Designing a minibinder against a bacterial methyltransferase

The target was a bacterial methylated-DNA--protein-cysteine methyltransferase, a DNA repair protein, possibly represented here by a single domain. Its site comprised two helices and their adjoining loops, with hydrophobic side chains lying among lysines and arginines.

Target sequence: MIESFKEKVLRVVKGIKKGQTMTYKQVAEAAGSPRAFRAVGNILNKNYDQKIPCHRVVRSDGTIGGYNRGKKLKMKILNEENNSA

Starting binder, 68 residues: QEMSEEEAEKTAYDYLEAYISEGLNASREKKIKSLNDFIEEMASMGSAMAKYRERHKNILKSVLGLDQ

Backbone model:
């Protein structure tokens, strides 16, 4: 099982279920590099594979954070997922 | 995505730290894979990150013992 940091990040995020979120720091921790949360953010911002629920990763201060398709869309998707969870 | 110069610097260091941490106790095969993935990730970056690409690649390669 040979995974790079980027591959670990994407695998961790792929496992976030609908109605759940993780922080960028939590994803970095789960991927094995607890302090690398800025790299996590960049990896997810450049990811366009729709099988990876990048919108479910949020900032630790409770704010929504960035999203490669815009903050408004991210907030809309998260709200819809919370209502159906 | 546009980054400030400060954010780009911090993000570049995050990448370097993460890939160093992965490689320190890894097999040579994993070290090579990690270096190659690092190179691909840095190559996909915008201009704010580009100035760190070569420097950080060389540091990682050296720390992992792949430049000898």
């Amino acid at each position: 099982m040979i995974e790079s940091f980027k591959e670990k990040v994407l695998r961790v995020v792929k496992g976030i279920k609908k109605g759940q979120t993780m922080t960028y720091k939590q994803v970095a921790e789960a991927a094995g590099s607890p302090r690398a949360f800025r790299a996590v953010g960049n990896i997810l911002n450049k990811n366009y594979d729709q099988k990876i629920p990048c919108h479910r990763v949020v900032r630790s201060d409770g704010t929504i954070g960035g999203y490669n398709r815009g903050k408004k869309l991210k907030m809309k998707i998260l709200n819809e997922e919370n209502n159906s969870a | 995505q546009e980054m400030s110069e400060e954010e780009a610097e911090k993000t570049a260091y995050d990448y370097l730290e993460a890939y160093i941490s992965e490689g320190l106790n890894a097999s040579r095969e994993k070290k090579i894979k990690s270096l190659n993935d690092f190179i691909e990730e840095m190559a996909s970056m915008g201009s704010a990150m580009a100035k760190y690409r070569e420097r950080h690649k060389n540091i990682l390669k050296s720390v992992l013992g792949l430049d000898q």

All structures and binding changes came from computational modelling, not measurement.

The binder's first helix supplied most contacts: Asp14 engaged target Arg38, Tyr15 lay against target Ala39, Asn42 and Ile43, and Ala18, Tyr19 and Glu22 gathered around target Phe5. Its second helix met the target's N-terminal stretch. Each step changed the running best, initially this binder.

In step 1, p.Lys10Tyr, p.Tyr15Leu and p.Ser44Asn greatly decreased the binder's predicted affinity. No reliable bound structure emerged. Leucine could not reproduce Tyr15's hydrogen bond to target Asn42, a possible cause, although the other changes may have contributed.

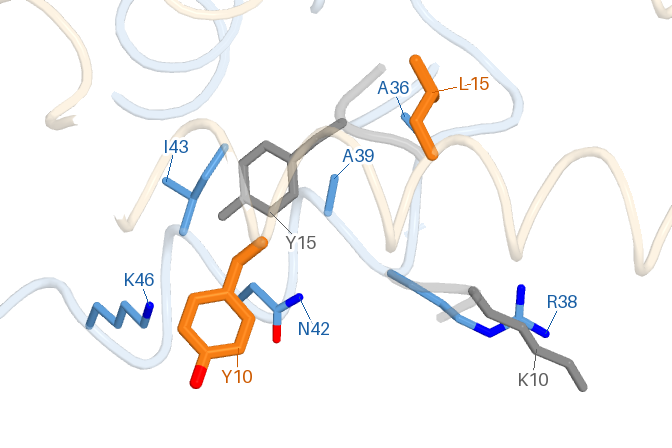
Changes p.Tyr15Leu and p.Lys10Tyr, old side chains gray and new ones orange, with target residues including Arg38, Asn42 and Ile43 in blue. These views use one predicted model apiece and draw its polar contacts as dashes; a bond that most other predictions lack is treated as absent in the text.

In step 2, the computed affinity of p.Glu22Gln came out far behind the running best. Binder Glu22 had formed a salt bridge with target Lys8 and a hydrogen bond to target Phe5's backbone. Glutamine removed the charge, but the variant's placement was too uncertain to establish a cause.

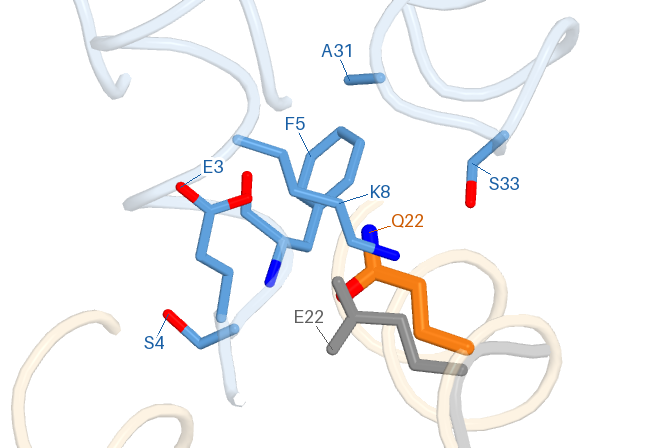
Change p.Glu22Gln, laid onto the earlier pose, near target Phe5 and Lys8.

Step 3 combined p.Lys10Glu, p.Glu22Gln and p.Leu24Ile, and its modelled binding was judged about equivalent. Binder Glu10 replaced a like-charge encounter with a salt bridge to target Arg38. Binder Gln22 hydrogen-bonded to target Lys8, Ser33 and the Ala31 backbone. These gains may have offset the loss of Glu22's salt bridge and of binder Thr11's contact with target Arg38.

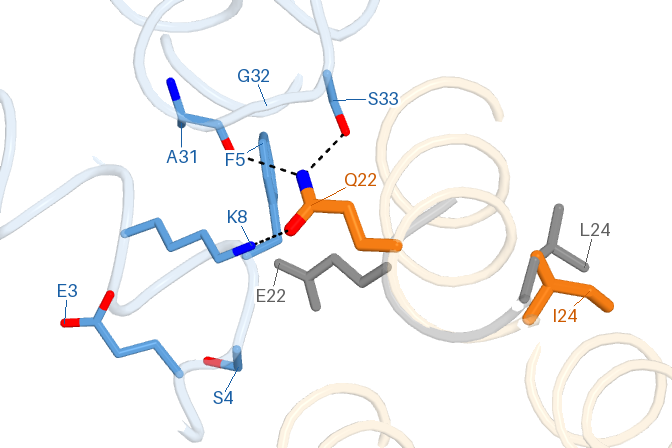
Changes p.Glu22Gln and p.Leu24Ile, with target Lys8, Ala31 and Ser33.

In step 4, p.Lys10Glu, p.Glu22Gln and p.Asn36Lys together appeared inconsequential for predicted binding. Binder Glu10 and Gln22 repeated their step 3 contacts, while Lys36, like Ile24 before it, made no lasting contact.

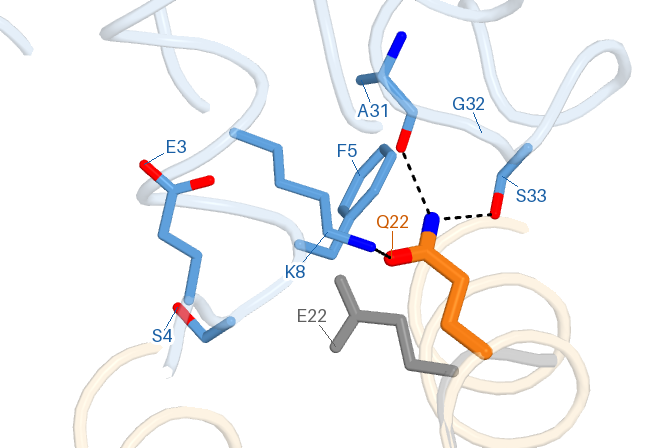
Change p.Glu22Gln beside target Phe5, Lys8 and Ser33.

In step 5, p.Glu7Gln sharply decreased predicted affinity. The variant could not be placed reliably, yet binder Glu7 had held no steady contact, so the contacts did not explain this.

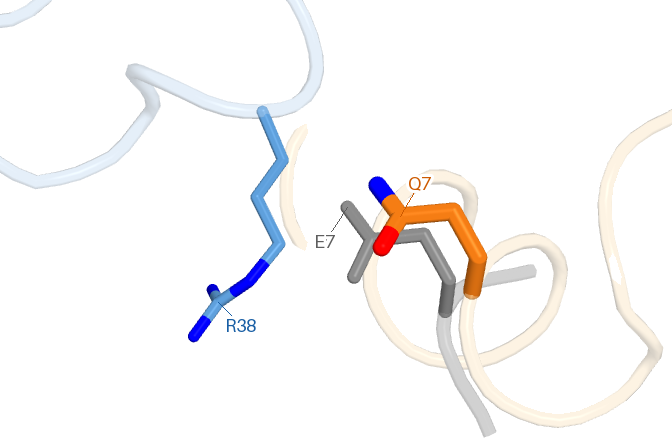
Change p.Glu7Gln, with target Arg38.

In step 6, the variant carrying p.Lys10Arg, p.Tyr15Phe and p.Glu29Met came out far behind in computed affinity. Its binding mode was unresolved. Arginine kept a positive charge near target Arg38, and phenylalanine lacked the hydroxyl for bonding to target Asn42. That loss may have mattered, but it was not isolated.

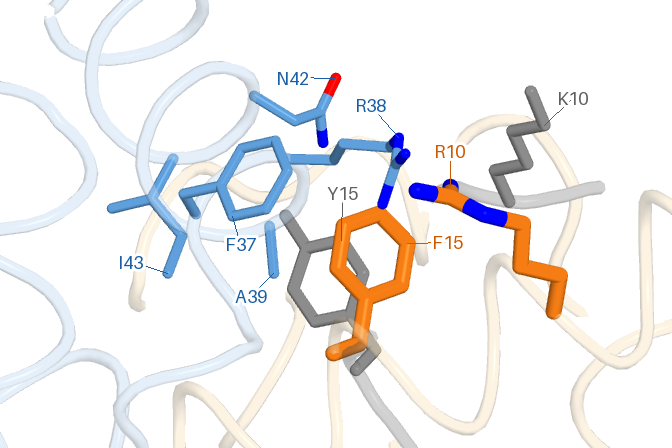
Changes p.Tyr15Phe and p.Lys10Arg, overlaid on the earlier pose, with target Arg38 and Asn42.

Step 7 combined p.Glu22Gln, p.Ser34Phe and p.Met45Leu, and its modelled binding was judged far better. Binder Ser34 had lacked a steady partner, whereas Phe34 rested against target Ile2, Glu3 and Ser4, plausibly burying more surface. Binder Gln22 hydrogen-bonded to target Lys8, Ser33 and the backbone of Ala31 and Gly32. Unlike a carboxylate, an amide can donate hydrogen bonds to a loop's exposed carbonyls.

Binder Leu45 only grazed target Asn42, but binder Ser44 gained a hydrogen bond to it, and binder Lys10 and Lys30 no longer sat close to like charges. No single change could take the credit. All three were carried forward.

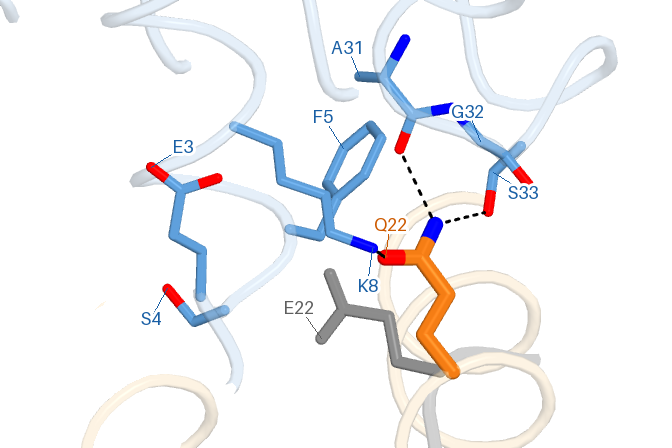
Change p.Glu22Gln, with target Lys8, Ala31, Gly32 and Ser33.

In step 8, p.Asp14Ile, p.Lys30Glu and p.Leu45Trp appeared highly detrimental to predicted binding, leaving no dependable complex. Binder Asp14 had made a salt bridge with target Arg38 and hydrogen bonds to the target backbone at Phe37, Arg38 and Ala39. Aspartate suits such a helix start, where backbone NH groups lack partners. Isoleucine cannot cap them, which probably contributed.

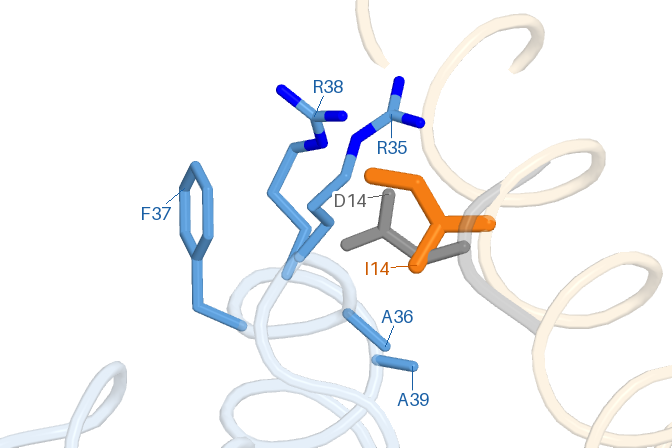
Change p.Asp14Ile, placed on the earlier pose, near target Phe37, Arg38 and Ala39.

In step 9, p.Tyr15Lys, p.Lys30Val and p.Leu45Ala greatly decreased expected affinity, and the bound arrangement was uncertain. Binder Lys30 and Leu45 had only brushed the target, so the likelier cause was replacing Tyr15's ring with a charged chain beside hydrophobic target Ala39 and Ile43.

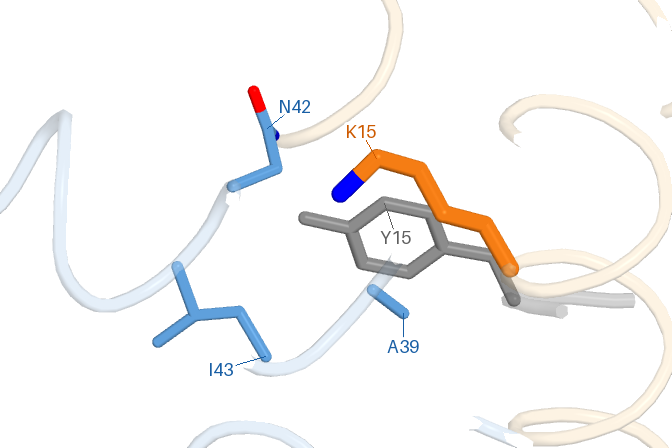
Change p.Tyr15Lys, superposed on the earlier pose, with target Ala39, Asn42 and Ile43.

In step 10, the computed affinity of p.Lys30Thr came out ahead. Lysine had scarcely reached target Met1 and Ile2. Threonine settled against that isoleucine, and binder Lys33 gained a hydrogen bond to its backbone. A short, branched, uncharged side chain apparently suited this hydrophobic neighbour better. The variant became the running best.

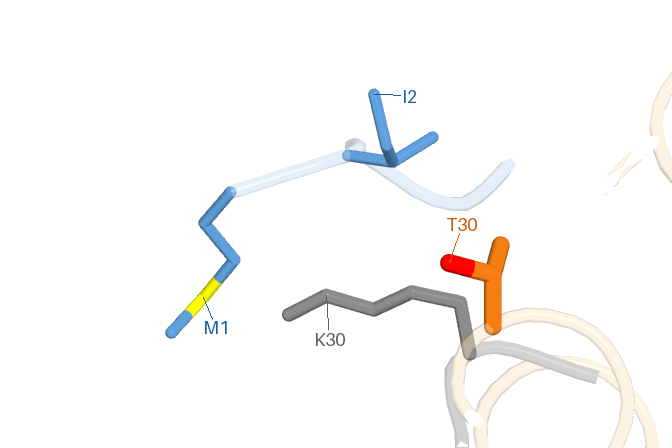
Change p.Lys30Thr beside target Met1 and Ile2.

Step 11 combined p.Lys10Glu, p.Ala48Ser and p.Arg55Lys, and its modelled binding was judged about equivalent. Binder Glu10 again paired with target Arg38, while the other two positions, in the binder's third helix, stayed off the interface. The added salt bridge brought no evident net gain, and the changes were dropped.

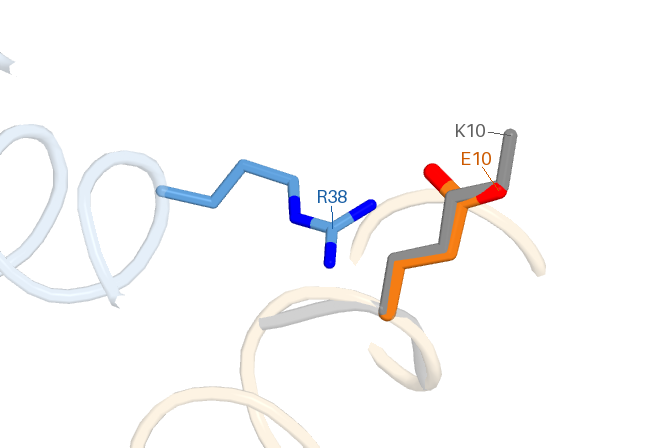
Change p.Lys10Glu beside target Arg38.

In step 12, p.Gln22Ile, p.Asp37Trp and p.Glu41Arg appeared strongly detrimental to predicted binding. No trustworthy complex resulted. Isoleucine could not make Gln22's hydrogen bonds, tryptophan put bulk where Asp37 had bonded to target Ser4, and arginine reversed the charge that had paired with target Lys6. Any of these could have been responsible.

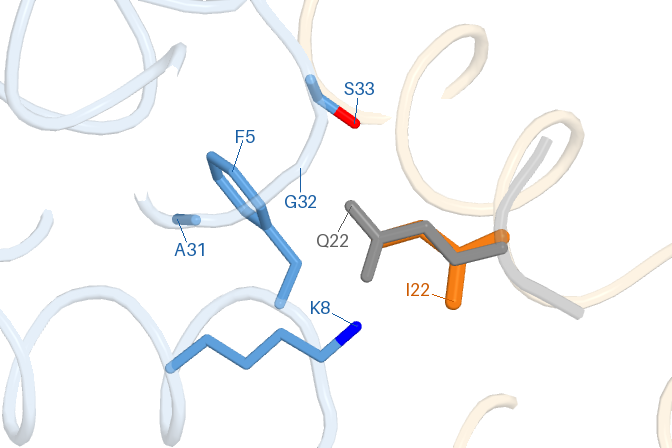
Change p.Gln22Ile, laid onto the earlier pose, with target Lys8, Ala31 and Ser33.

In step 13, p.Thr11Tyr, p.Tyr15Phe and p.Phe34Val sharply decreased predicted affinity, with no clear binding mode. Tyrosine may have crowded target Arg38 and Asn42, which binder Thr11 had touched. The binder also lost its Tyr15 hydroxyl and the ring that had covered target Ile2 through Ser4.

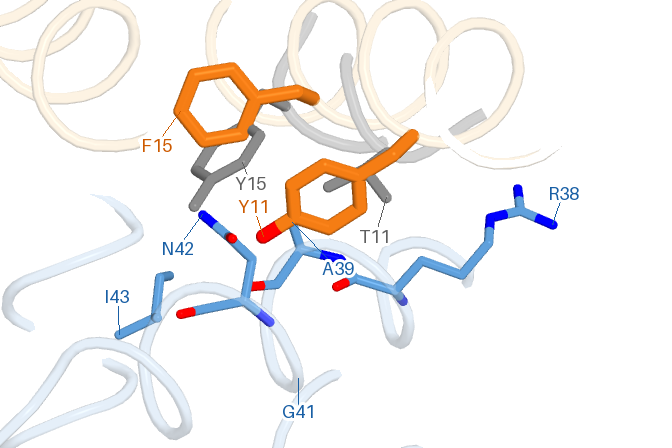
Changes p.Thr11Tyr and p.Tyr15Phe, overlaid on the earlier pose, near target Arg38, Asn42 and Ile43.

In step 14, the computed affinity of p.Leu24Ile came out about even. Neither side chain steadily touched the target, and the running best stood.

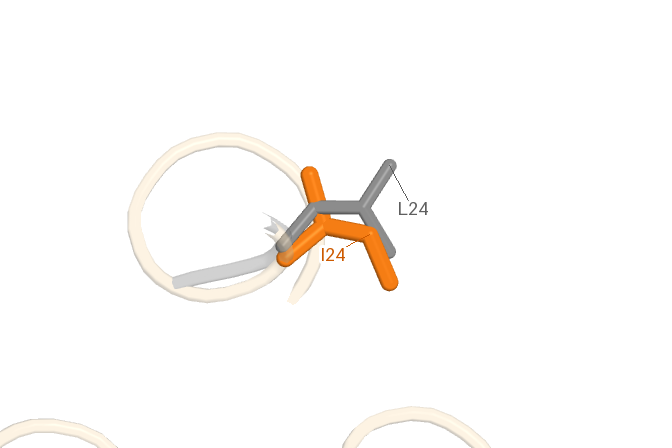
Change p.Leu24Ile, with no target residue near enough to draw.

Step 15 combined p.Asp14Tyr, p.Ala18Leu and p.Ser44Leu, and its modelled binding was judged far worse. The variant found no convincing placement. It lacked both the helix-capping carboxylate and the serine hydroxyl that had bonded to target Asn42, and binder Leu18 may have been too large against target Phe5.

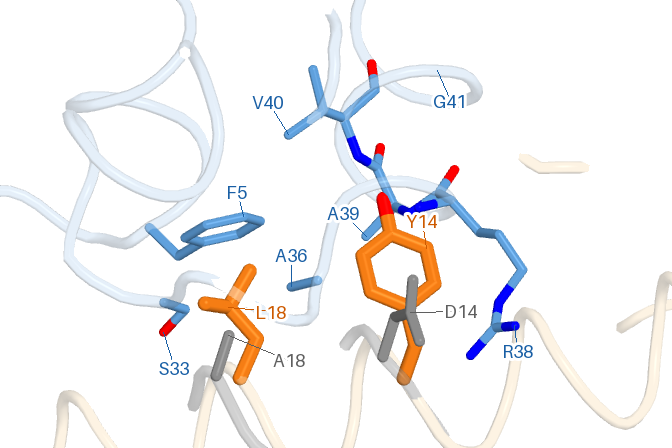
Changes p.Asp14Tyr and p.Ala18Leu, placed on the earlier pose, with target Phe5, Arg38 and Ala39.

In step 16, p.Glu9Lys, p.Lys10Glu and p.Asp37Glu appeared beneficial to predicted binding. The longer binder Glu37 kept the hydrogen bond to target Ser4 and reached target Lys6, despite lying near the like charge of target Glu7. Binder Glu10 formed its salt bridge with target Arg38, binder Lys9 had no steady partner, and binder Tyr19 lost contact with target Ser4. Since earlier Glu10 variants had only tied, the accompanying changes probably mattered, though neither was isolated. All three were kept.

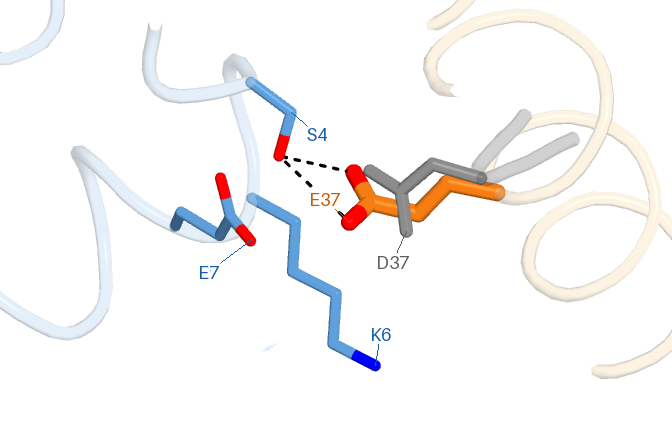
Change p.Asp37Glu, with target Ser4, Lys6 and Glu7.

In step 17, p.Tyr15Ile greatly decreased predicted affinity. Isoleucine still touched target Ala39 but lost the packing against target Asn42 and Ile43, along with the hydrogen bond to that asparagine. Binder Asp14 also lost its bond to target Phe37's backbone. This lone change suggested that tyrosine's reach and hydroxyl supplied what hydrophobicity alone could not.

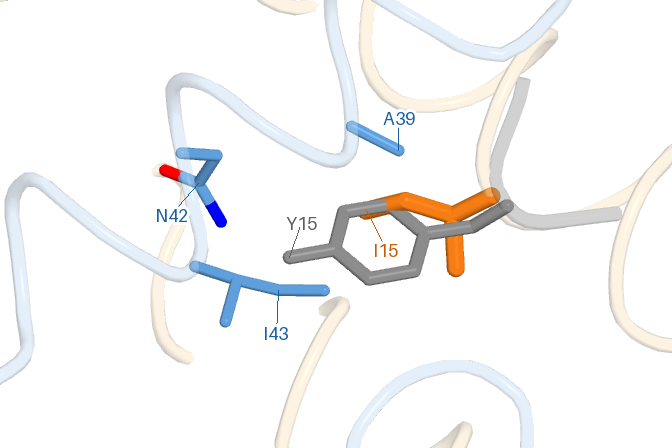
Change p.Tyr15Ile beside target Ala39, Asn42 and Ile43.

The best design overall came from step 16 and was predicted to bind far better than the start, with a confidently modelled interface. It carried p.Glu9Lys, p.Lys10Glu, p.Glu22Gln, p.Lys30Thr, p.Ser34Phe, p.Asp37Glu and p.Met45Leu.

Final binder: QEMSEEEAKETAYDYLEAYISQGLNASRETKIKFLNEFIEEMASLGSAMAKYRERHKNILKSVLGLDQ

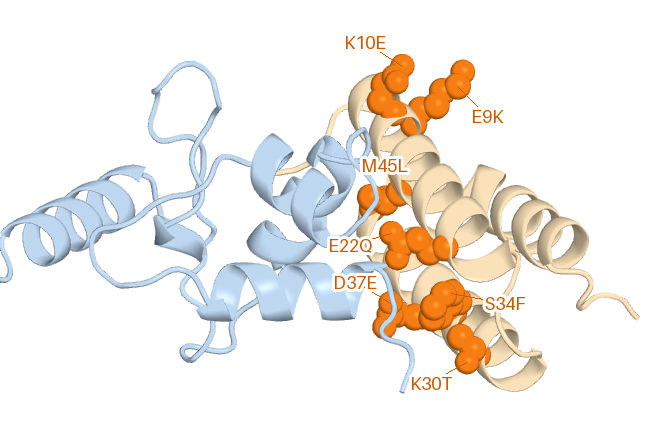
The final complex, target pale blue and binder pale orange, with side chains that differ from the start as orange spheres.

On the binder's first helix, the predictions favored aspartate at 14 to cap the target helix, and tyrosine at 15 to span target Ala39, Asn42 and Ile43. Small Ala18 and aromatic Tyr19 on the binder covered target Phe5. Binder Glu10 complemented target Arg38, and Gln22 suited the target loop around Ser33, though only alongside other changes.

On the second helix, they favored threonine at 30 and, within combined changes, phenylalanine at 34 against target Ile2 and glutamate at 37 near target Ser4 and Lys6. Binder Lys33 and Glu41 supplied salt bridges to target Glu7 and Lys6. The predictions argued against replacing binder Tyr15, neutralizing binder Glu7, and combinations that put bulky hydrophobic side chains in place of the binder's hydrogen-bonding residues at 14, 22, 37 or 44.